Mutating a two-helix minibinder against a Flavobacteriaceae response regulator

The starting design is an 85-residue minibinder, two helices joined by a loop, set against a response regulator transcription factor from Flavobacteriaceae.

Target sequence: MKKSSKTAEFQLLQLIIKLRVDSKSLNYNEFIAVLNATKSLYSNKHFIEGLIQSLRMLNHTEIQNKGNLTKREKQVLILIGEGLKSVSIANKLNLSKSTIETHRKNIRKKLKLNGSDNLFTIALLFNLQYQKNISDDKS

Starting binder sequence: DEAREELEEAAAVADKMMPPFRRQEQFLRQMLRYLRRIRRRRSPGEFDDGADEDRGFLRQQARDARHFIRILRRAKRIARRAMRQ

Backbone model:
């Protein structure tokens, strides 16, 4: 009931002060706590929730690179990150579309993705890590 | 005094929050460039239409990260102004 008055920037400073966060020891949990506290400062709560979700997604990929995907699952993940439809992946690997959908489900489980995590975005990130060292044609 | 120290610390926290969002924006824009590149290599029928929706999502996330950096920068300015009281 206190959605009035001051600029979001001023209110953000007041929240940081109230939380007594130490800049020298600012950790991930405190970072997320400040972001969560700022949700009340914006009528569009999707803005802050989106920031948190994106940070979690990028952090989650680093943590779950040890998910022990099978060779086939890695092939499927790479092709998802190249933007191919399931039917195109199926044709390329000589499998049925339903088999590809099962692989997608198993990949999500092994990477511990929840319903809000976007598998395509994770696949892009995975491929970007691989592709950034590929020698490019001279520009 | 104590109020000045609190403002100085809050400004430092705001400043420390900016680099992770700058990095996040950079990654999202790199992902967008990669997506554009792979789209050129695919036949129109091969490319997943959902990837275009994901492109819009990635662009919005990059814009949001930049916008929050601006909020943090402005908060720092407000703190510095207030410390002169």
């Amino acid at each position: 009931m206190k959605k009035s008055s001051k600029t979001a920037e001023f209110q953000l400073l007041q929240l940081i002060i109230k939380l007594r966060v130490d800049s020298k020891s600012l950790n991930y949990n405190e970072f997320i706590a400040v972001l969560n506290a700022t949700k009340s400062l914006y009528s569009n709560k999707h803005f802050i929730e989106g920031l948190i979700q994106s940070l979690r997604m990028l952090n989650h990929t680093e943590i779950q690179n040890k998910g022990n995907l099978t060779k086939r699952e890695k092939q499927v993940l790479i092709l998802i990150g190249e933007g191919l439809k399931s039917v195109s992946i199926a044709n390329k690997l000589n499998l049925s579309k339903s088999t590809i959908e099962t692989h997608r489900k198993n990949i999500r489980k092994k990477l511990k993705l929840n319903g809000s995590d976007n598998l395509f975005t994770i696949a892009l990130l995975f491929n970007l890590q691989y592709q950034k060292n590929i020698s490019d044609d001279k520009s | 005094d104590e109020a000045r120290e609190e403002l100085e610390e809050a400004a430092a926290v705001a400043d420390k929050m900016m680099p992770p969002f700058r990095r996040q924006e950079q990654f999202l824009r790199q992902m967008l460039r990669y997506l554009r590149r792979i789209r050129r290599r695919r036949s129109p029928g091969e490319f997943d239409d959902g990837a275009d929706e994901d492109r819009g999502f990635l662009r919005q996330q990059a814009r949001d990260a930049r916008h929050f950096i601006r909020i943090l920068r402005r908060a720092k300015r407000i703190a510095r102004r207030a410390m002169r009281q």

The binder's first helix runs along a largely hydrophobic surface, from the target's I16 and I17, past F31 and L55, to L124. Its loop lies beside target residues 82 to 85, and its second helix returns past the target's F120, F47 and L13. All structures and outcomes here are model predictions, untested by experiment. Each round mutates the current lead, initially the starting design.

Round 1 makes D64→V in the second helix, where the aspartate rests against the target's F47. This produces much weaker predicted binding, with no reliable placement on the target. Valine might seem a natural partner for an aromatic ring, but its branching near the backbone suits helices poorly, which may matter more.

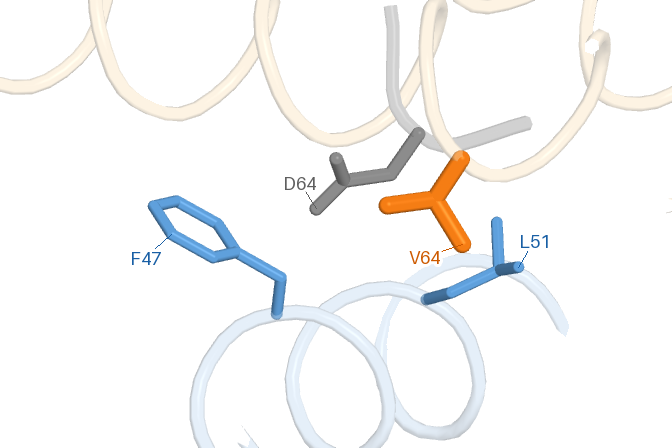
D64→V beside the target's F47 and L51, with the old side chain gray, the new one orange and target residues blue. In every panel, a dashed line is a polar contact in that particular model; a bond that most other predictions lack is treated as absent in the text.

Round 2 tries A10→L, at a first-helix alanine touching the target's I16 and I17. The mutation presumably makes the binder far inferior to the current lead, and its pose becomes uncertain. The helix probably sits too close to the target here to admit a leucine.

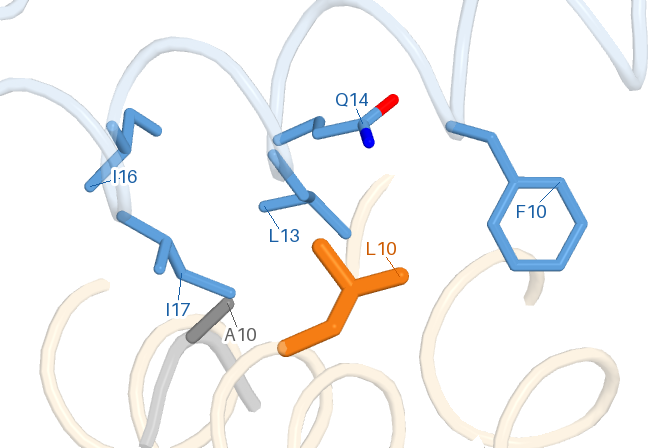
A10→L among the target's L13, I16 and I17.

Round 3 reverses a loop charge with E46→K, where the glutamate lies against the target's L84. This is likely a major setback, leaving no dependable model of the complex. The target has lysines nearby, K85 and K92, which could repel an added positive charge.

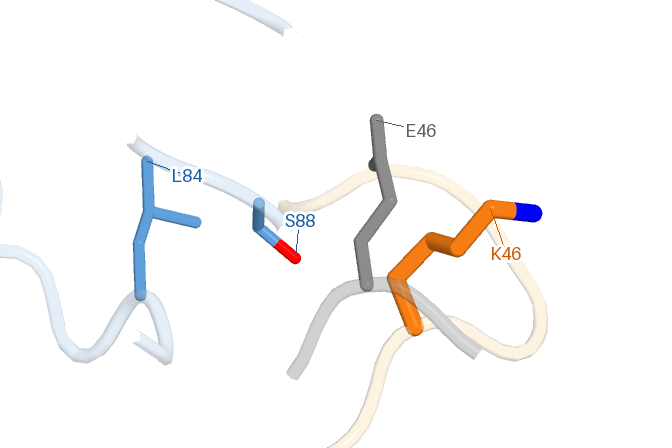
E46→K near the target's L84 and S88.

Round 4 introduces R74→F in the second helix, replacing an arginine that contacts the target's E9. The variant probably binds far more loosely than the current lead, and no clear pose emerges. A phenyl ring offers a glutamate neither opposite charge nor hydrogen bonds, a plausible cause.

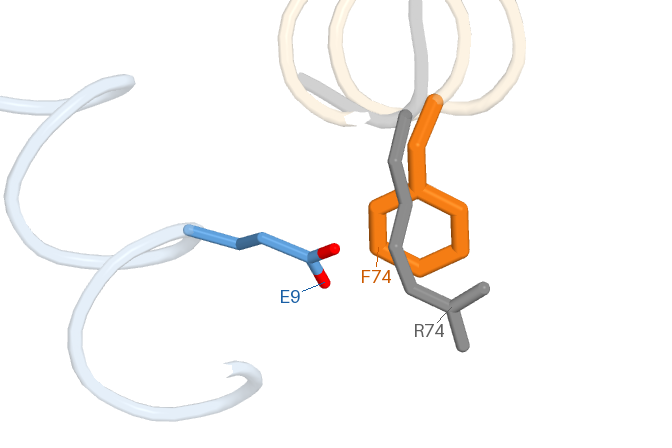
R74→F opposite the target's E9.

Round 5 tests F21→Y, at a first-helix ring nestled among the target's F31, L35, L51 and L55. Under this mutation, predicted binding is much worse and the docking is unresolved. Tyrosine adds only a hydroxyl, but this oily pocket may lack both room and a hydrogen-bonding partner for it.

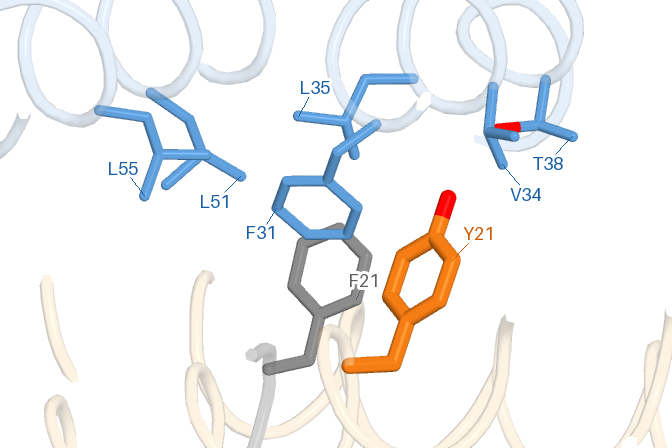
F21→Y amid the target's F31, L35, L51 and L55.

Round 6 makes A51→W early in the second helix, where alanine touches the target's F120. The mutation seems inconsequential for predicted binding. The tryptophan meets the target's E82 and G83 instead, while the binder's M31 loses the target's T121 and the binder's Q61 loses a hydrogen bond. Gains and losses may cancel, and the starting design remains the lead.

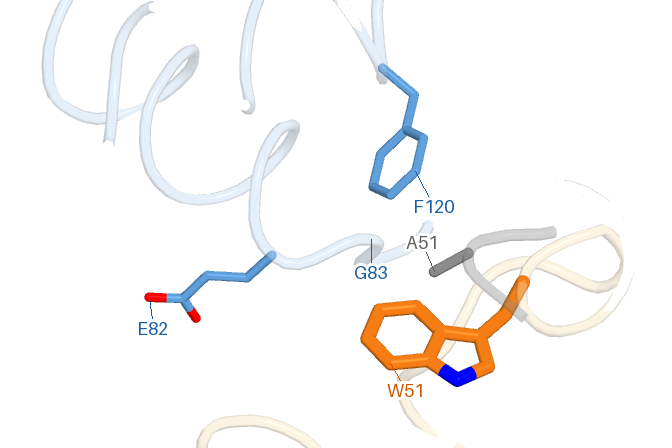
A51→W with the target's E82, G83 and F120.

Round 7 pairs R42→H with H67→F. The loop arginine forms a salt bridge with the target's E82 and touches L84, close to the like-charged K92; the second-helix histidine meets the target's F47. Together the mutations produce weaker predicted binding. H42 replaces the salt bridge with a hydrogen bond, F67 finds no lasting contact, and the binder shifts, its E9 losing hydrogen bonds to the target's S23. Either mutation could be responsible.

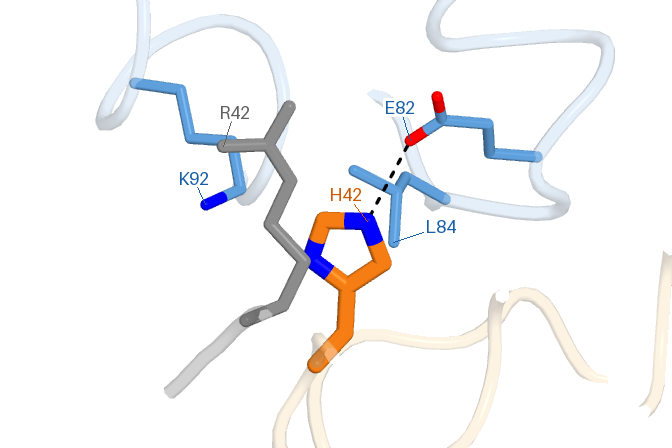
R42→H beside the target's E82, L84 and K92.

Round 8 combines L28→A and M31→E in the first helix. The leucine only grazes the target's S54, while the methionine lies against T121, L124 and L125. The pair presumably leaves the binder greatly inferior to the current lead, with no trustworthy pose. Burying a charge against leucines is a likely cost, though the smaller residue at 28 could also loosen the binder's fold.

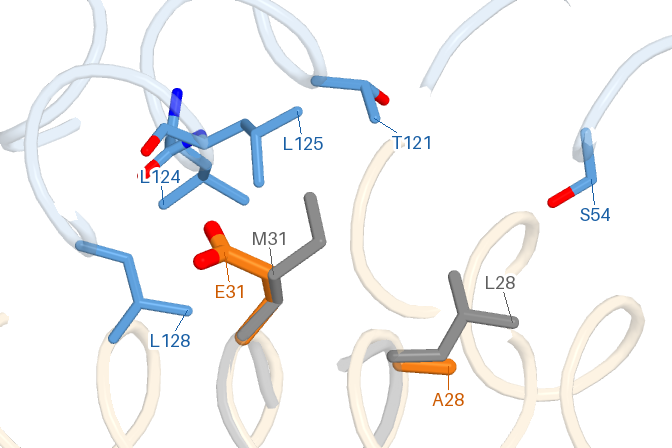
L28→A and M31→E overlaid on the lead's pose, near the target's S54, T121, L124 and L125.

Round 9 brings A11→E and M17→F to the same helix. The alanine brushes the target's L13, and the methionine fits against F31, V34 and L35. This is likely a severe setback, as the binder has no well-defined position. A rigid ring may not fit where flexible methionine does, but the glutamate's share is unknown.

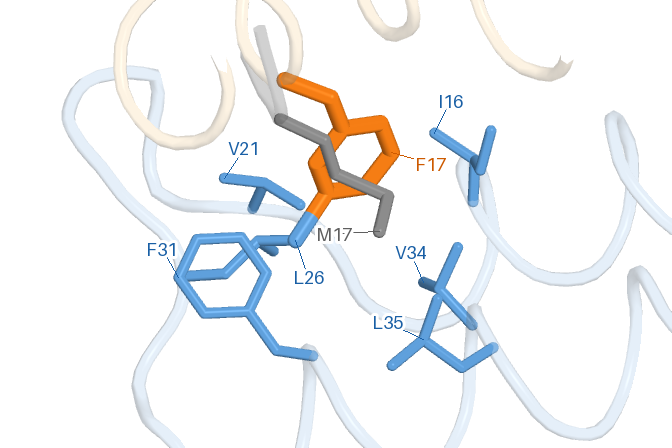
M17→F near the target's F31, V34 and L35.

Round 10 makes E46→D, shortening the loop residue that touches the target's L84. Binding is probably indistinguishable from that of the current lead, which stays. The aspartate hydrogen-bonds to the target's S88, and its backbone pairs with that of K85. Set beside the lysine result, this suggests that charge matters more here than length.

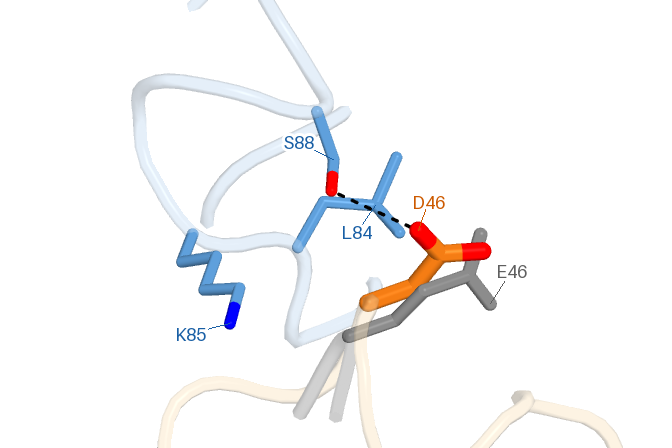
D46, from E46→D, with the target's L84, K85 and S88.

Round 11 tries D64→P, again at the aspartate beside the target's F47. Under this mutation, modelled binding is far worse, without a credible pose. Proline lacks the backbone hydrogen a helix needs, so, as with valine, a disturbed helix is a reasonable explanation.

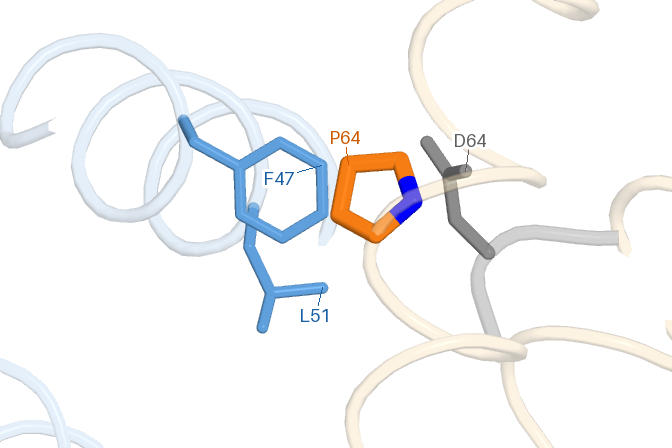
D64→P next to the target's F47 and L51.

Round 12 introduces Q24→L in the first helix. The glutamine hydrogen-bonds to the target's S54 and touches L55 and L58. It seems that the mutation favors predicted binding, and it is carried forward in a new lead. Leucine gives up the hydrogen bond but keeps contact with S54 and L55. The binder's D64 now reaches the target's L51, and its Q61 moves a hydrogen bond from the backbone of the target's G50 to that of L51. A nonpolar side chain probably suits this leucine-rich patch better than an amide.

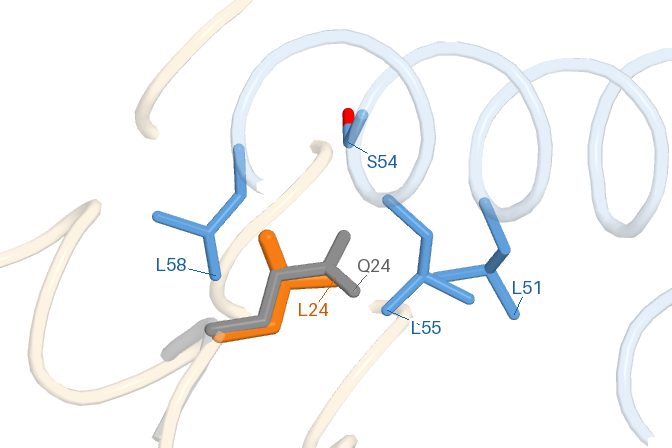
Q24→L against the target's L51, S54, L55 and L58.

Round 13 combines L7→Y in the first helix with L58→Y in the second. These leucines make only glancing contact, the former with the target's I17 and the latter with T121 and L124. The pair produces tighter predicted binding, and both mutations join Q24→L in the current lead. Y7 settles against I17, while Y58 contacts T121 and L124 and hydrogen-bonds to T121. The larger rings apparently bridge gaps that leucine leaves, although their separate contributions are unknown.

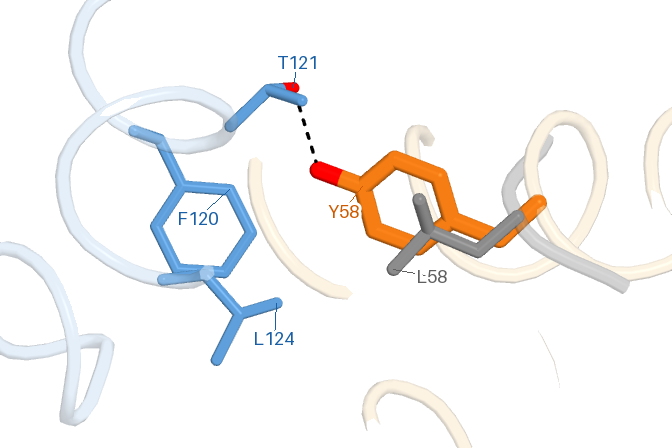
L58→Y alongside the target's F120, T121 and L124.

Round 14 makes D54→P and D64→A in the second helix. D54 hydrogen-bonds to the target's N118 and touches F120; D64 meets the target's F47 and L51. These presumably make the binder inferior to the current lead. Proline loses the hydrogen bond and only skims N118 and T121, whereas alanine keeps the contacts at 64. That points toward the proline without proving it. The pose survives with helix-friendly alanine at 64, consistent with the earlier reading of valine and proline there.

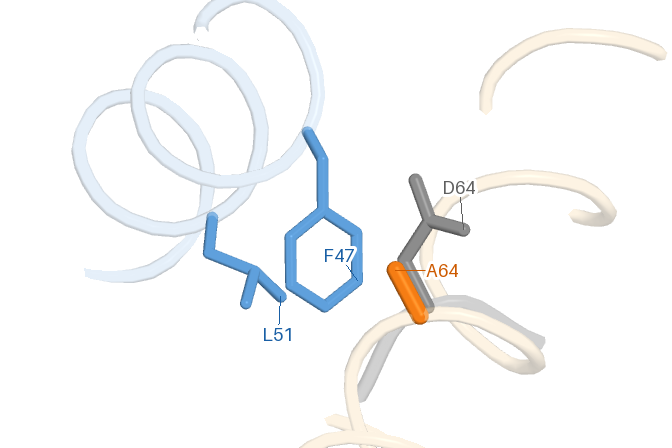
D64→A facing the target's F47 and L51.

Round 15 tests F47→V and I78→V. The binder's F47, in the loop, lies on the target's G83, and its I78, in the second helix, meets the target's E9, F10 and L13. This is likely a large setback, with no convincing docking. Both mutations remove nonpolar bulk, and either might leave a gap.

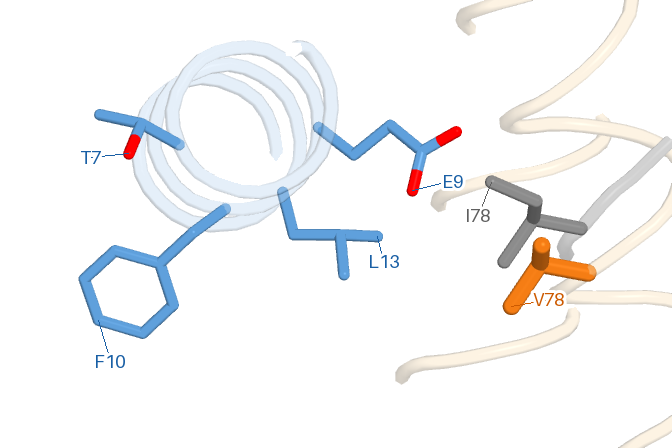
I78→V near the target's T7, E9, F10 and L13.

Round 16 pairs R42→F, at the arginine bridging to the target's E82, with A79→W, at a second-helix alanine against the target's L13. The variant probably binds much more loosely than the current lead, and its placement is unclear. Phenylalanine cannot form the salt bridge, and tryptophan may crowd a close contact; the two effects cannot be separated.

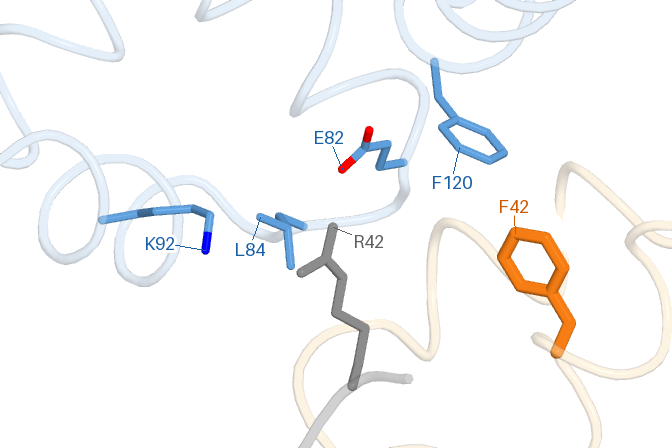
R42→F superimposed on the lead's pose, with the target's E82, L84, K92 and F120.

Round 17 combines Y34→R and A75→M. The first-helix tyrosine rests on the target's L124 and L128, and the second-helix alanine on the target's E9. Under these mutations, computed binding is far worse and no stable pose is found. A charge beside the leucines, extra bulk at 75, or both could account for it.

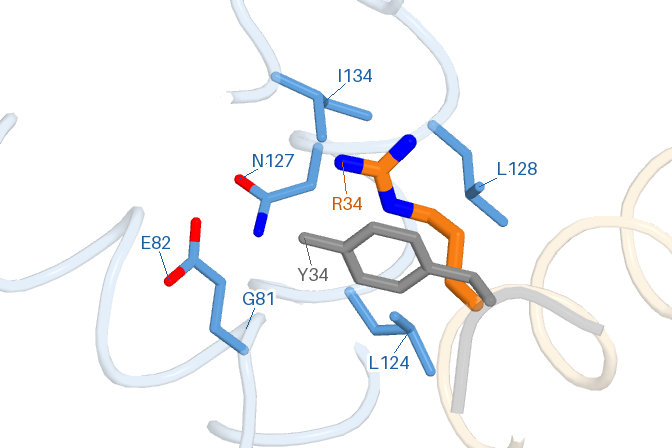
Y34→R laid onto the lead's pose, near the target's L124, N127 and L128.

Round 18 makes Y34→Q, at that same tyrosine, together with F68→M, at a second-helix ring contacting the target's L35, F47, I48 and L51. The pair seems inconsequential for predicted binding and is not carried forward. Q34 still touches both leucines, while M68 keeps only F47 and L51, and the binder's R42 loses its salt bridge. The contacts do not explain the even result, but they suggest that neither ring is indispensable, nor that salt bridge.

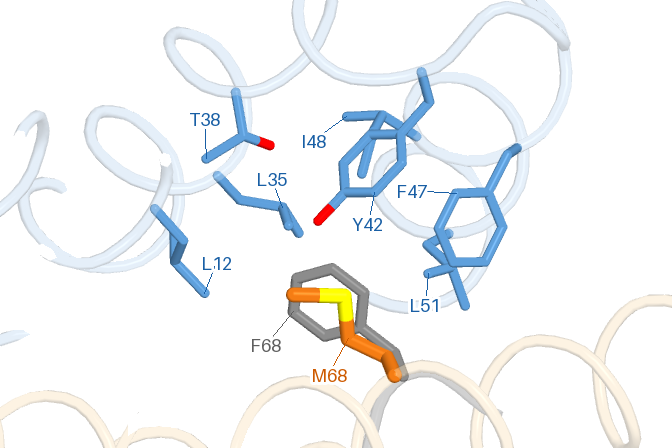
F68→M among the target's L35, F47, I48 and L51.

Round 19 tries Q61→R in the second helix. The glutamine touches the target's G50 and hydrogen-bonds to S54 and the backbone of L51. The mutation produces weaker predicted binding. Arginine trades those bonds for one to the G50 backbone, and the binder's L24 loses the target's L58. The shorter, neutral amide probably fits this site better.

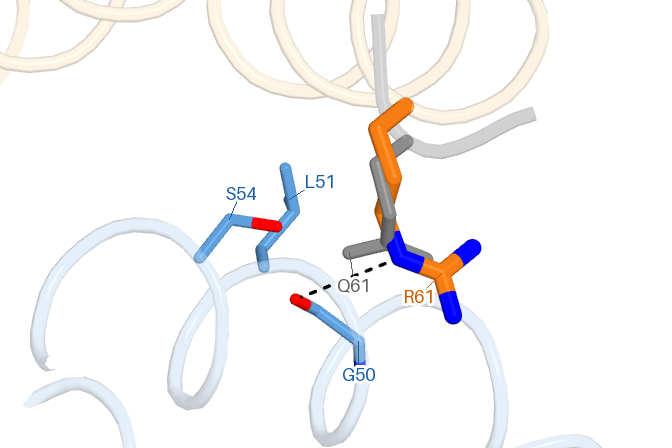
Q61→R with the target's G50, L51 and S54.

The best design overall is the lead from round 13, carrying L7→Y, Q24→L and L58→Y. It is predicted to bind far better than the starting design, with a confidently modelled interface.

Final binder sequence: DEAREEYEEAAAVADKMMPPFRRLEQFLRQMLRYLRRIRRRRSPGEFDDGADEDRGFYRQQARDARHFIRILRRAKRIARRAMRQ

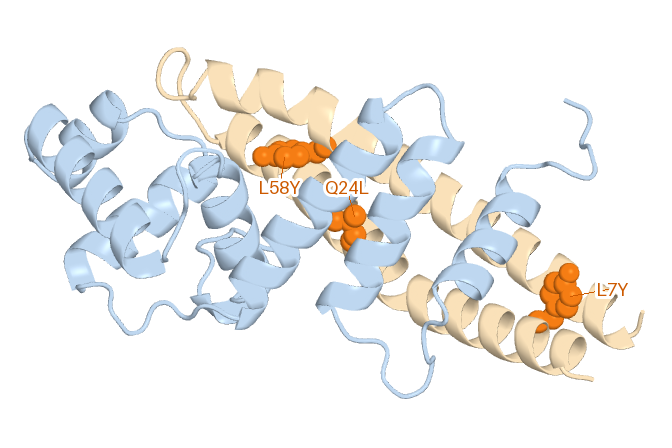
The final complex, with the target pale blue, the binder pale orange and the mutated side chains as orange spheres.

Against this target, the predictions favor a nonpolar face on the binder's first helix: phenylalanine at 21 in the pocket around the target's F31 and L51, leucine at 24 beside the target's L55, and, less certainly, methionines at 17 and 31. Tyrosines at binder positions 7 and 58, tested only together, are favored for reaching the target's I17 and T121. Positions 34, 51 and 68 appear more forgiving.

The favored polar residues on the binder are an acid at 46, glutamine at 61 and arginine at 74, opposite the target's E9. Paired mutations give weaker support for keeping arginine at 42 and aspartate at 54. The predictions argue against added bulk at 10, a hydroxyl at 21, lysine at 46 and valine or proline at 64. More tentatively, they discourage charges at 31 and 34 and large side chains at 75 and 79, where the binder already lies close to the target.